Tuning an antibody Fv against 5-carboxymethyl-2-hydroxymuconate Delta-isomerase

The starting design is an antibody Fv that sits on a mostly helical face of its target, the 5-carboxymethyl-2-hydroxymuconate Delta-isomerase of Motilimonas.

Target sequence: MPHLVLDFSEDLASTHDIPALLNAIHNTARDTGLFTPSAIKSRAKPYPFYRIGDMNESAKFLHLTVFLLKGRTDKEKYQFSQLMCRTLSELIDIPGSISVDVRDLDEEVYSKRLP

Starting design: VH: QVQLQESGPGLVKPSETLSLTCTVSGGSISNSFMYWGWIRQPPGKGLEWIGSIYYSGITDYNPSLKSRVTISVDTSKNQFSLKMNSMTAADTAVYYCARESRYPGILPAILSDDDLFYWGQGTLVTVSS VL: QSALTQPPSVSGAPGQRVAISCTGSSANIGSLVDVHWYQQLPRTAPKLLIYGDDKRPSGVPDRFSGSQSGTSASLVITGLQPEDEADYFCQSEERGKFITVFGTGTKVTVL

Structure prediction before any mutation:
């Protein structure tokens, strides 16, 4: 059930392979064994306009939001965020910001079409 | 079974650079879930973490040692290395290499418990004046 | 950088219970950060004893147990045996950083 949503500075796509980065994040999540493989959904969205604190226009960002059904402990979510942050950092070295956020979804209000 | 073996000189002169290598066998250093670390223990004293490296080359260092430490990895040789500059008598210690897990709460089904943390035998490095 | 605080020594007679504290701060012991424990016999490398606060690797006797509460962790040895005489170290990390922190170490003496 996890959704892996990568927001990124649009100009990174001209110098980096964003589909490969997305695949690496997806595969790392799959390889933990925490999720049914077919349930993992990953996407990336570019941002043409952004600002990173007081840094200049050379600064870039990557931000991964992980949405998963609640029930995991805070330690599990923290360790997962650290693993994902390392995975992003391995594949892309940028001036600026790389961050990961893990958010709970309430199963009672979550809907999914079954194939 | 993963094994780690330290190699390098046991004696270093003051002000010179220590260079140690850790050879990993029985498993691949290219592992997305593991870190490869250096830890030292002065005689009769406690453990001090020096730093760790991820197989891609990303390093994390003890802030108190960072200015004189470099850790590197050679995945083709299944090895990682420590260089520590400006050695003094205070740096005399047993130096250990280790495989570290930082994600044990999310990986217990993938890896054996015995493989989560593993230390080499250690090598004594004496800095003689 | 910062060490986790452990008592320098504890002792007990065979069959007794001993406990070793590991005290840190919310930055390195708490609800988010795991604590690991190592046993170091004389002139040997440390060996993993407890990981993830309270989990035992295969081959570690069930008389060793770990727990965490607040900014402290504890290793408990029940049924103390002569072979348990060793140094014991806790380990954590600084929250949000990839920096490993060891405890100051505790010598366990079996009387």

Numbering is sequential along each chain and follows no antibody scheme. The structures and binding effects are all model predictions, and experiments might show otherwise.

In the middle of the interface, heavy Y103 and I106 of CDR-H3 lie against target Q79 and L83. Heavy CDR-H2 covers target R86 and E90 on one side, while the light chain meets target K75 and Y78 on the other. Each step mutates the incumbent, the best design so far.

1. Heavy Y55N changes a tyrosine that grazes target E90, and heavy I106W changes an isoleucine nestled among target L34, E76, Q79, F80 and L83. Predicted affinity is about the same, and the incumbent stays. Heavy N55 has no lasting contact, while W106 hydrogen-bonds to target Q79 but leaves F80 and L83. The pose shifts, and new contacts elsewhere may offset the packing that heavy F33 loses.

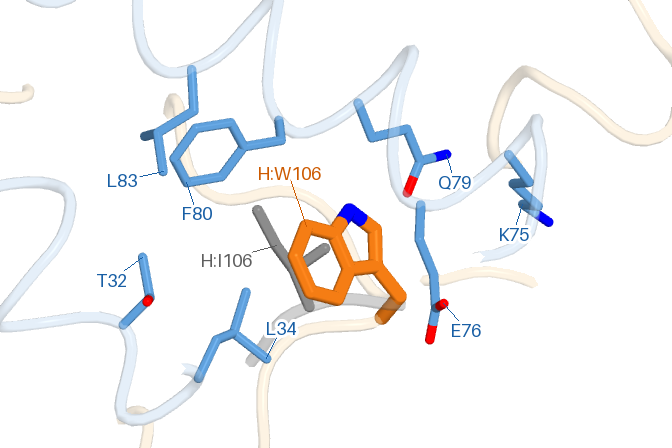
Heavy I106W, with the old side chain gray, the new one orange and target residues, including L34, Q79, F80 and L83, blue. Dashes in these pictures mark polar contacts in a single prediction; a bond that most other predictions lack is treated as absent in the text.

2. Light G96W and K97R alter CDR-L3, where the glycine backbone hydrogen-bonds to target Y78 and the lysine brushes Y78 and Q82. The pair is predicted to leave binding essentially unchanged and is dropped. Light W96 keeps the bond, probably because it needs no particular side chain. Light R97 stays peripheral, and light E93 loses its hydrogen bond to target Y78.

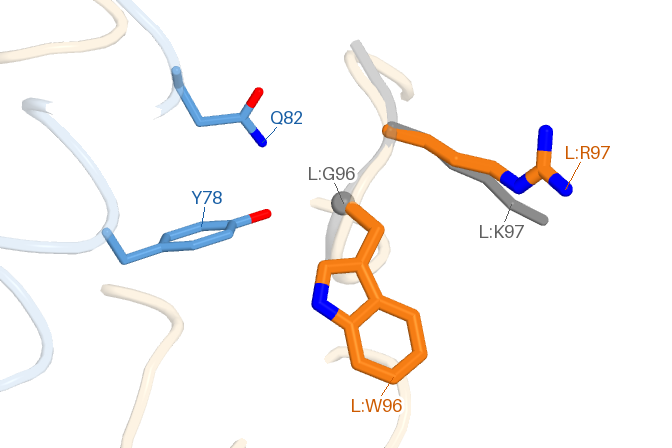
Light G96W and K97R beside target Y78 and Q82.

3. Light L32F replaces a leucine resting on target D74 and Y78, and light F98L replaces a ring lying against target Q82 and R86. The complex is predicted to be about as stable, so neither is kept. Light F32 adds target K75 while light L98 gives up target Q82, a trade that may even out.

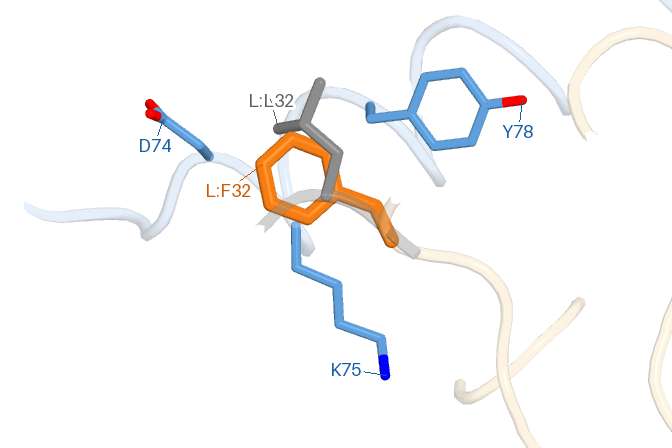
Light L32F with target D74, K75 and Y78.

4. Heavy A109N puts an amide in place of a CDR-H3 alanine that has no persistent target contact. Predicted affinity holds level, and the incumbent stands. The asparagine finds no partner either, which likely explains the indifference.

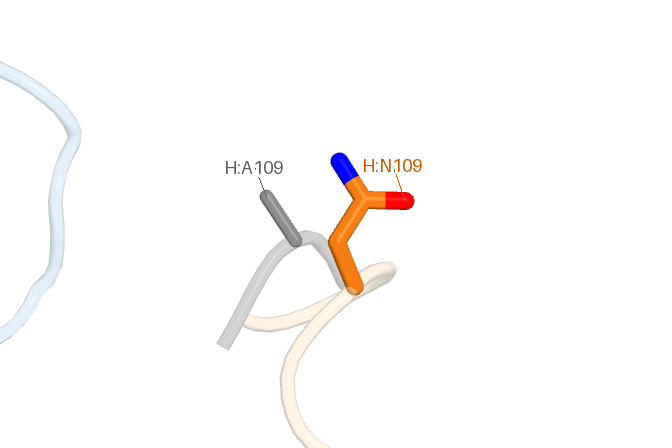
Heavy A109N, with no target residue near enough to draw.

5. Heavy I58E introduces a charge where isoleucine lies against target R86, S89 and E90, and light D53K reverses a charge paired with target K75. Together they are predicted to destabilize the complex severely and are discarded. No reliable pose emerges, so the new contacts are unknown. Repulsion is plausible at both sites, heavy E58 from target E90 and light K53 from target K75, but their shares cannot be separated.

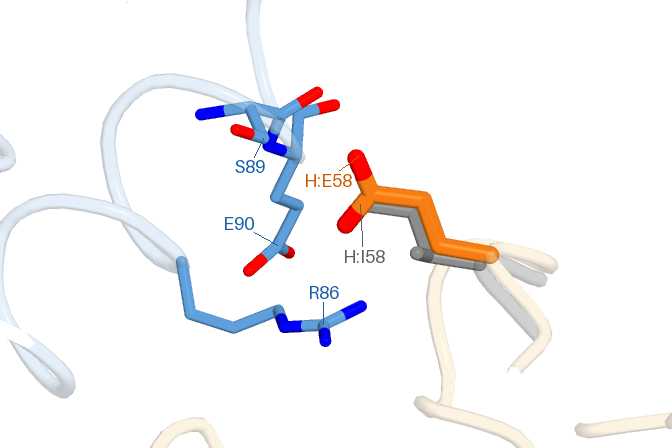
Heavy I58E, laid onto the incumbent's pose, with target R86, S89 and E90.

6. Heavy Y103I removes a ring spanning target Q79, Q82 and L83, and light F98Y adds a hydroxyl to the ring on target Q82 and R86. Predicted binding is much the same, and the incumbent remains. Heavy I103 holds only target L83, while light Y98 keeps its partners. A new salt bridge from heavy R102 to target E90 may compensate for the lost packing.

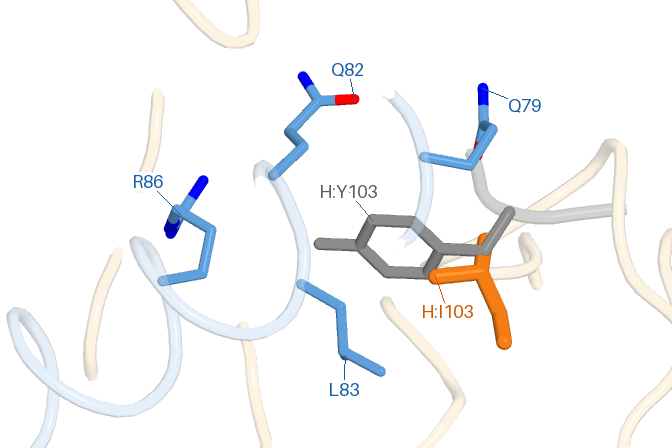
Heavy Y103I among target Q79, Q82, L83 and R86.

7. Heavy G105E gives a side chain to a CDR-H3 glycine whose backbone hydrogen-bonds to target Q79. This mutation is predicted to strengthen binding, and the variant becomes the incumbent. The glutamate preserves the bond and settles against target K75, E76 and Q79. The gain probably comes from filling unused space; the nearby lysine may suit the negative charge, though no salt bridge appears.

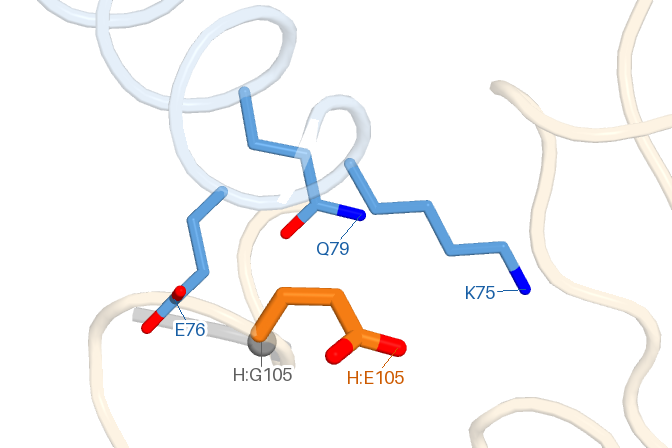
Heavy G105E with target K75, E76 and Q79.

8. Heavy S32K lengthens a CDR-H1 serine that just reaches target L83, and light L32G strips away the CDR-L1 side chain on target D74 and Y78. Predicted affinity is higher, and both mutations carry forward. Heavy K32 forms a salt bridge with target D31. Light G32 touches little, but light V33 and E93 now press against target Y78, and light F98 reaches target C85. Heavy R102 also no longer sits near the like charge of target R86. Better electrostatics, a closer light-chain fit or both could be responsible.

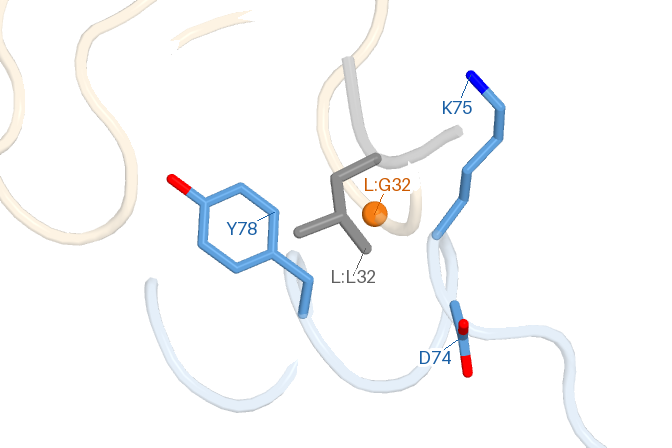
Light L32G beside target D74, K75 and Y78.

9. Heavy Y55S shortens a tyrosine now hydrogen-bonded to target E90, and light F98L removes the ring on target Q82, C85 and R86. Predicted stability hardly moves, so the incumbent stays. Both new side chains largely let go of the target. Target R86 loses its salt bridge with heavy D60 and its hydrogen bond with heavy Y35, but gains bonds to heavy Y54 and the heavy K32 backbone, which may cushion the losses.

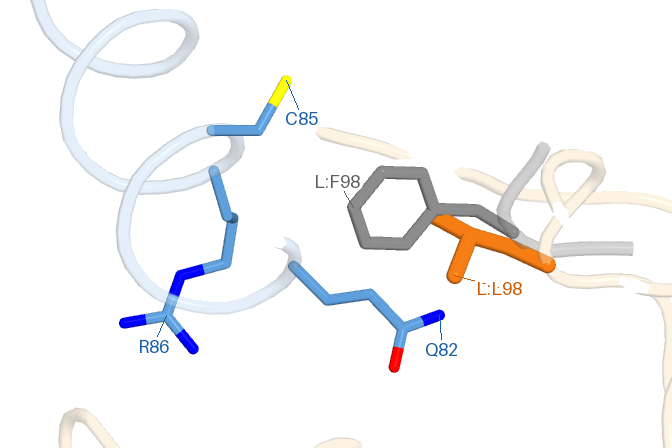
Light F98L with target Q82, C85 and R86.

10. Heavy D60F replaces the aspartate salt-bridged to target R86, and light G52V enlarges a glycine at the fringe of target K75. The pair is predicted to weaken binding and is set aside. Neither new residue engages the target steadily, and light V33 and E93 come away from target Y78. Since step 9 loses the same salt bridge without net cost, the disturbed light chain or poorly accommodated bulk may matter more.

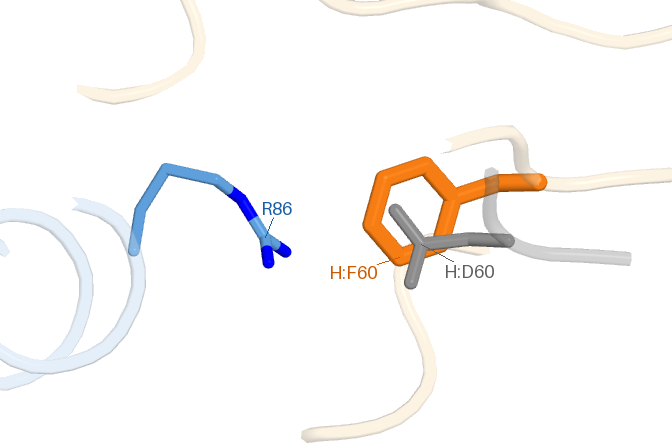
Heavy D60F and target R86.

11. Light E93K reverses the charge of a glutamate hydrogen-bonded to target Y78 and Q82, and light F98W enlarges the ring on target Q82, C85 and R86. Predicted affinity is lower, and the incumbent holds. Light K93 makes no sustained contact, light W98 misses target C85, and heavy R102 is again near target R86. Losing the glutamate's bonds is a plausible cause, though the tryptophan may contribute.

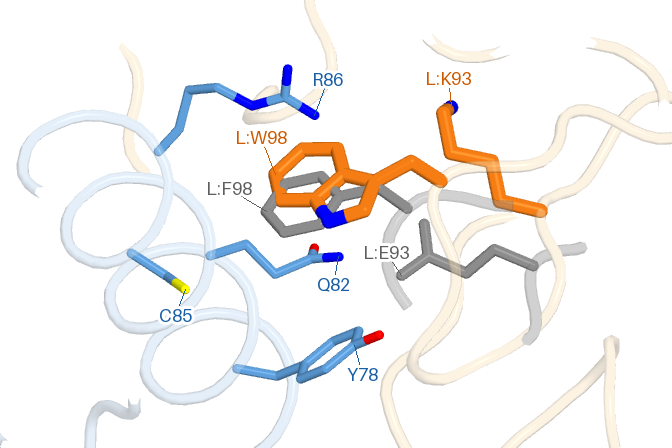
Light E93K and F98W with target Y78, Q82, C85 and R86.

12. Heavy P104T replaces a CDR-H3 proline that leans on target Q79. No appreciable change in binding is predicted, and the proline stays. The threonine makes a backbone hydrogen bond to the same glutamine, apparently an even exchange despite some added contacts elsewhere.

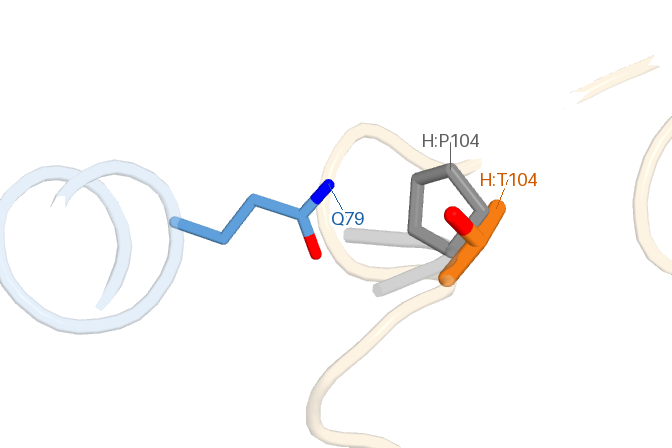
Heavy P104T beside target Q79.

13. Heavy Y103I and I106L alter the center of the interface, where the tyrosine covers target Q79, Q82 and L83 and the isoleucine meets L34, E76, Q79, F80 and L83. They are predicted to destabilize the complex and are not kept. Heavy I103 loses target Q82, and heavy L106 loses target L83. Each position changes without net cost in step 1 or 6, so the penalty may reflect thinning both at once, or the different incumbent.

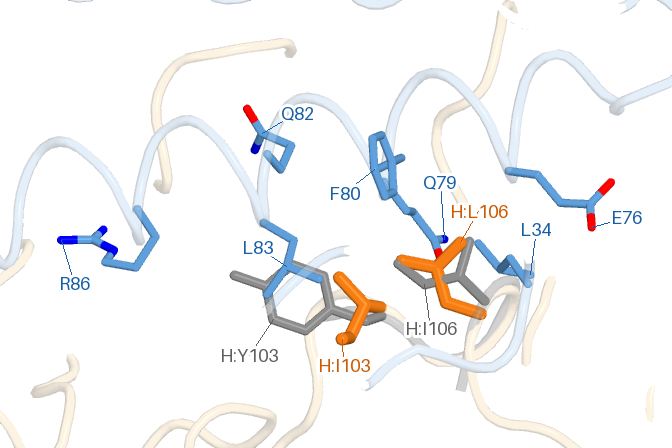
Heavy Y103I and I106L with target residues including L34, Q79, F80, Q82 and L83.

14. Heavy I58L reshapes the side chain on target R86, S89 and E90, and light R95K replaces an arginine that now only skims target Y78. The pair is predicted to stabilize the complex and joins the incumbent. Heavy L58 keeps target R86 and S89, light K95 rests on target Y78, and the light V33 backbone bonds to target K75. Target R86 gains a bond to the heavy K32 backbone while losing those to heavy Y35 and D60. A snugger light chain may explain the gain, but neither mutation is tested alone.

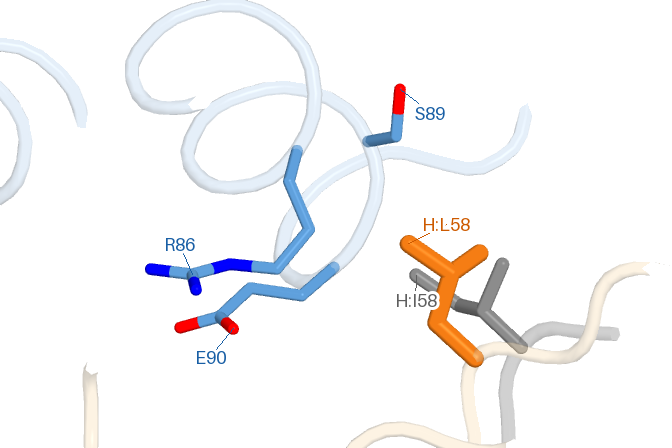
Heavy I58L with target R86, S89 and E90.

15. Heavy R102Y and light S31M change residues in glancing contact, the arginine with target Q79 and the serine with target D74 and K75. Predicted affinity is lower, so the incumbent is retained. Neither replacement holds a contact with the target, and such small contact changes do not explain the loss.

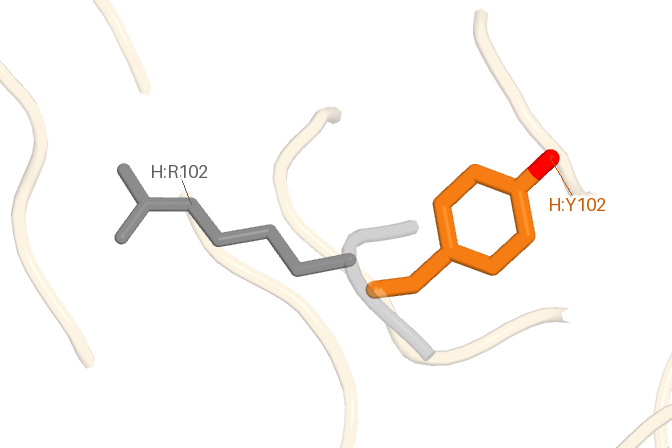
Heavy R102Y, with no target residue close enough to show.

The best design is the incumbent from step 14, carrying heavy S32K, I58L and G105E with light L32G and R95K. Its predicted affinity is far higher than that of the starting design, and its interface is modelled with confidence.

Final design: VH: QVQLQESGPGLVKPSETLSLTCTVSGGSISNKFMYWGWIRQPPGKGLEWIGSIYYSGLTDYNPSLKSRVTISVDTSKNQFSLKMNSMTAADTAVYYCARESRYPEILPAILSDDDLFYWGQGTLVTVSS VL: QSALTQPPSVSGAPGQRVAISCTGSSANIGSGVDVHWYQQLPRTAPKLLIYGDDKRPSGVPDRFSGSQSGTSASLVITGLQPEDEADYFCQSEEKGKFITVFGTGTKVTVL

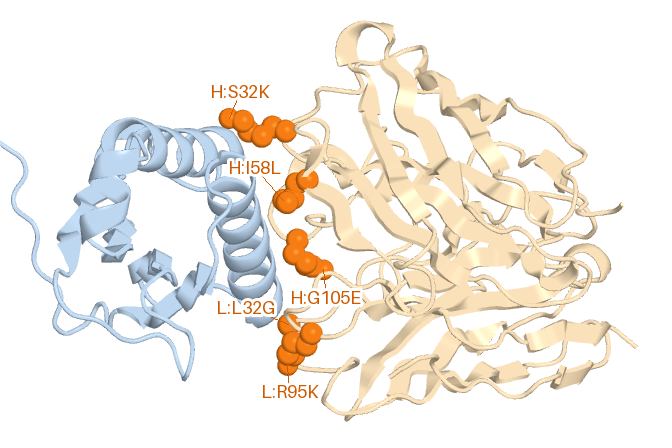
The final complex, with the target pale blue, the binder pale orange and the side chains that differ from the start as orange spheres.

The predictions favor a binder that covers the target's helical stretch from K75 to E90. At the center, they favor aromatic heavy Y103 and branched, hydrophobic I106 around target Q79 and L83, along with glutamate at heavy 105, the only gain traced to a single mutation. On the light side, acidic D34 and D53 pair with target K75, light E93 hydrogen-bonds to target Y78 and Q82, and light F98 covers target Q82 and C85, though that position tolerates some change.

Two further preferences come as pairs: lysine at heavy 32, facing target D31, with glycine at light 32; and leucine at heavy 58, on target R86 and S89, with lysine at light 95, on target Y78. Target R86 can exchange polar partners, and extra bulk alone brings no evident benefit. The predictions disfavor combinations that put positive charge at light 53 or 93, an acid at heavy 58, or larger hydrophobic residues at heavy 60 and light 52. They also count against changing heavy Y103 and I106 together, or heavy R102 together with light S31.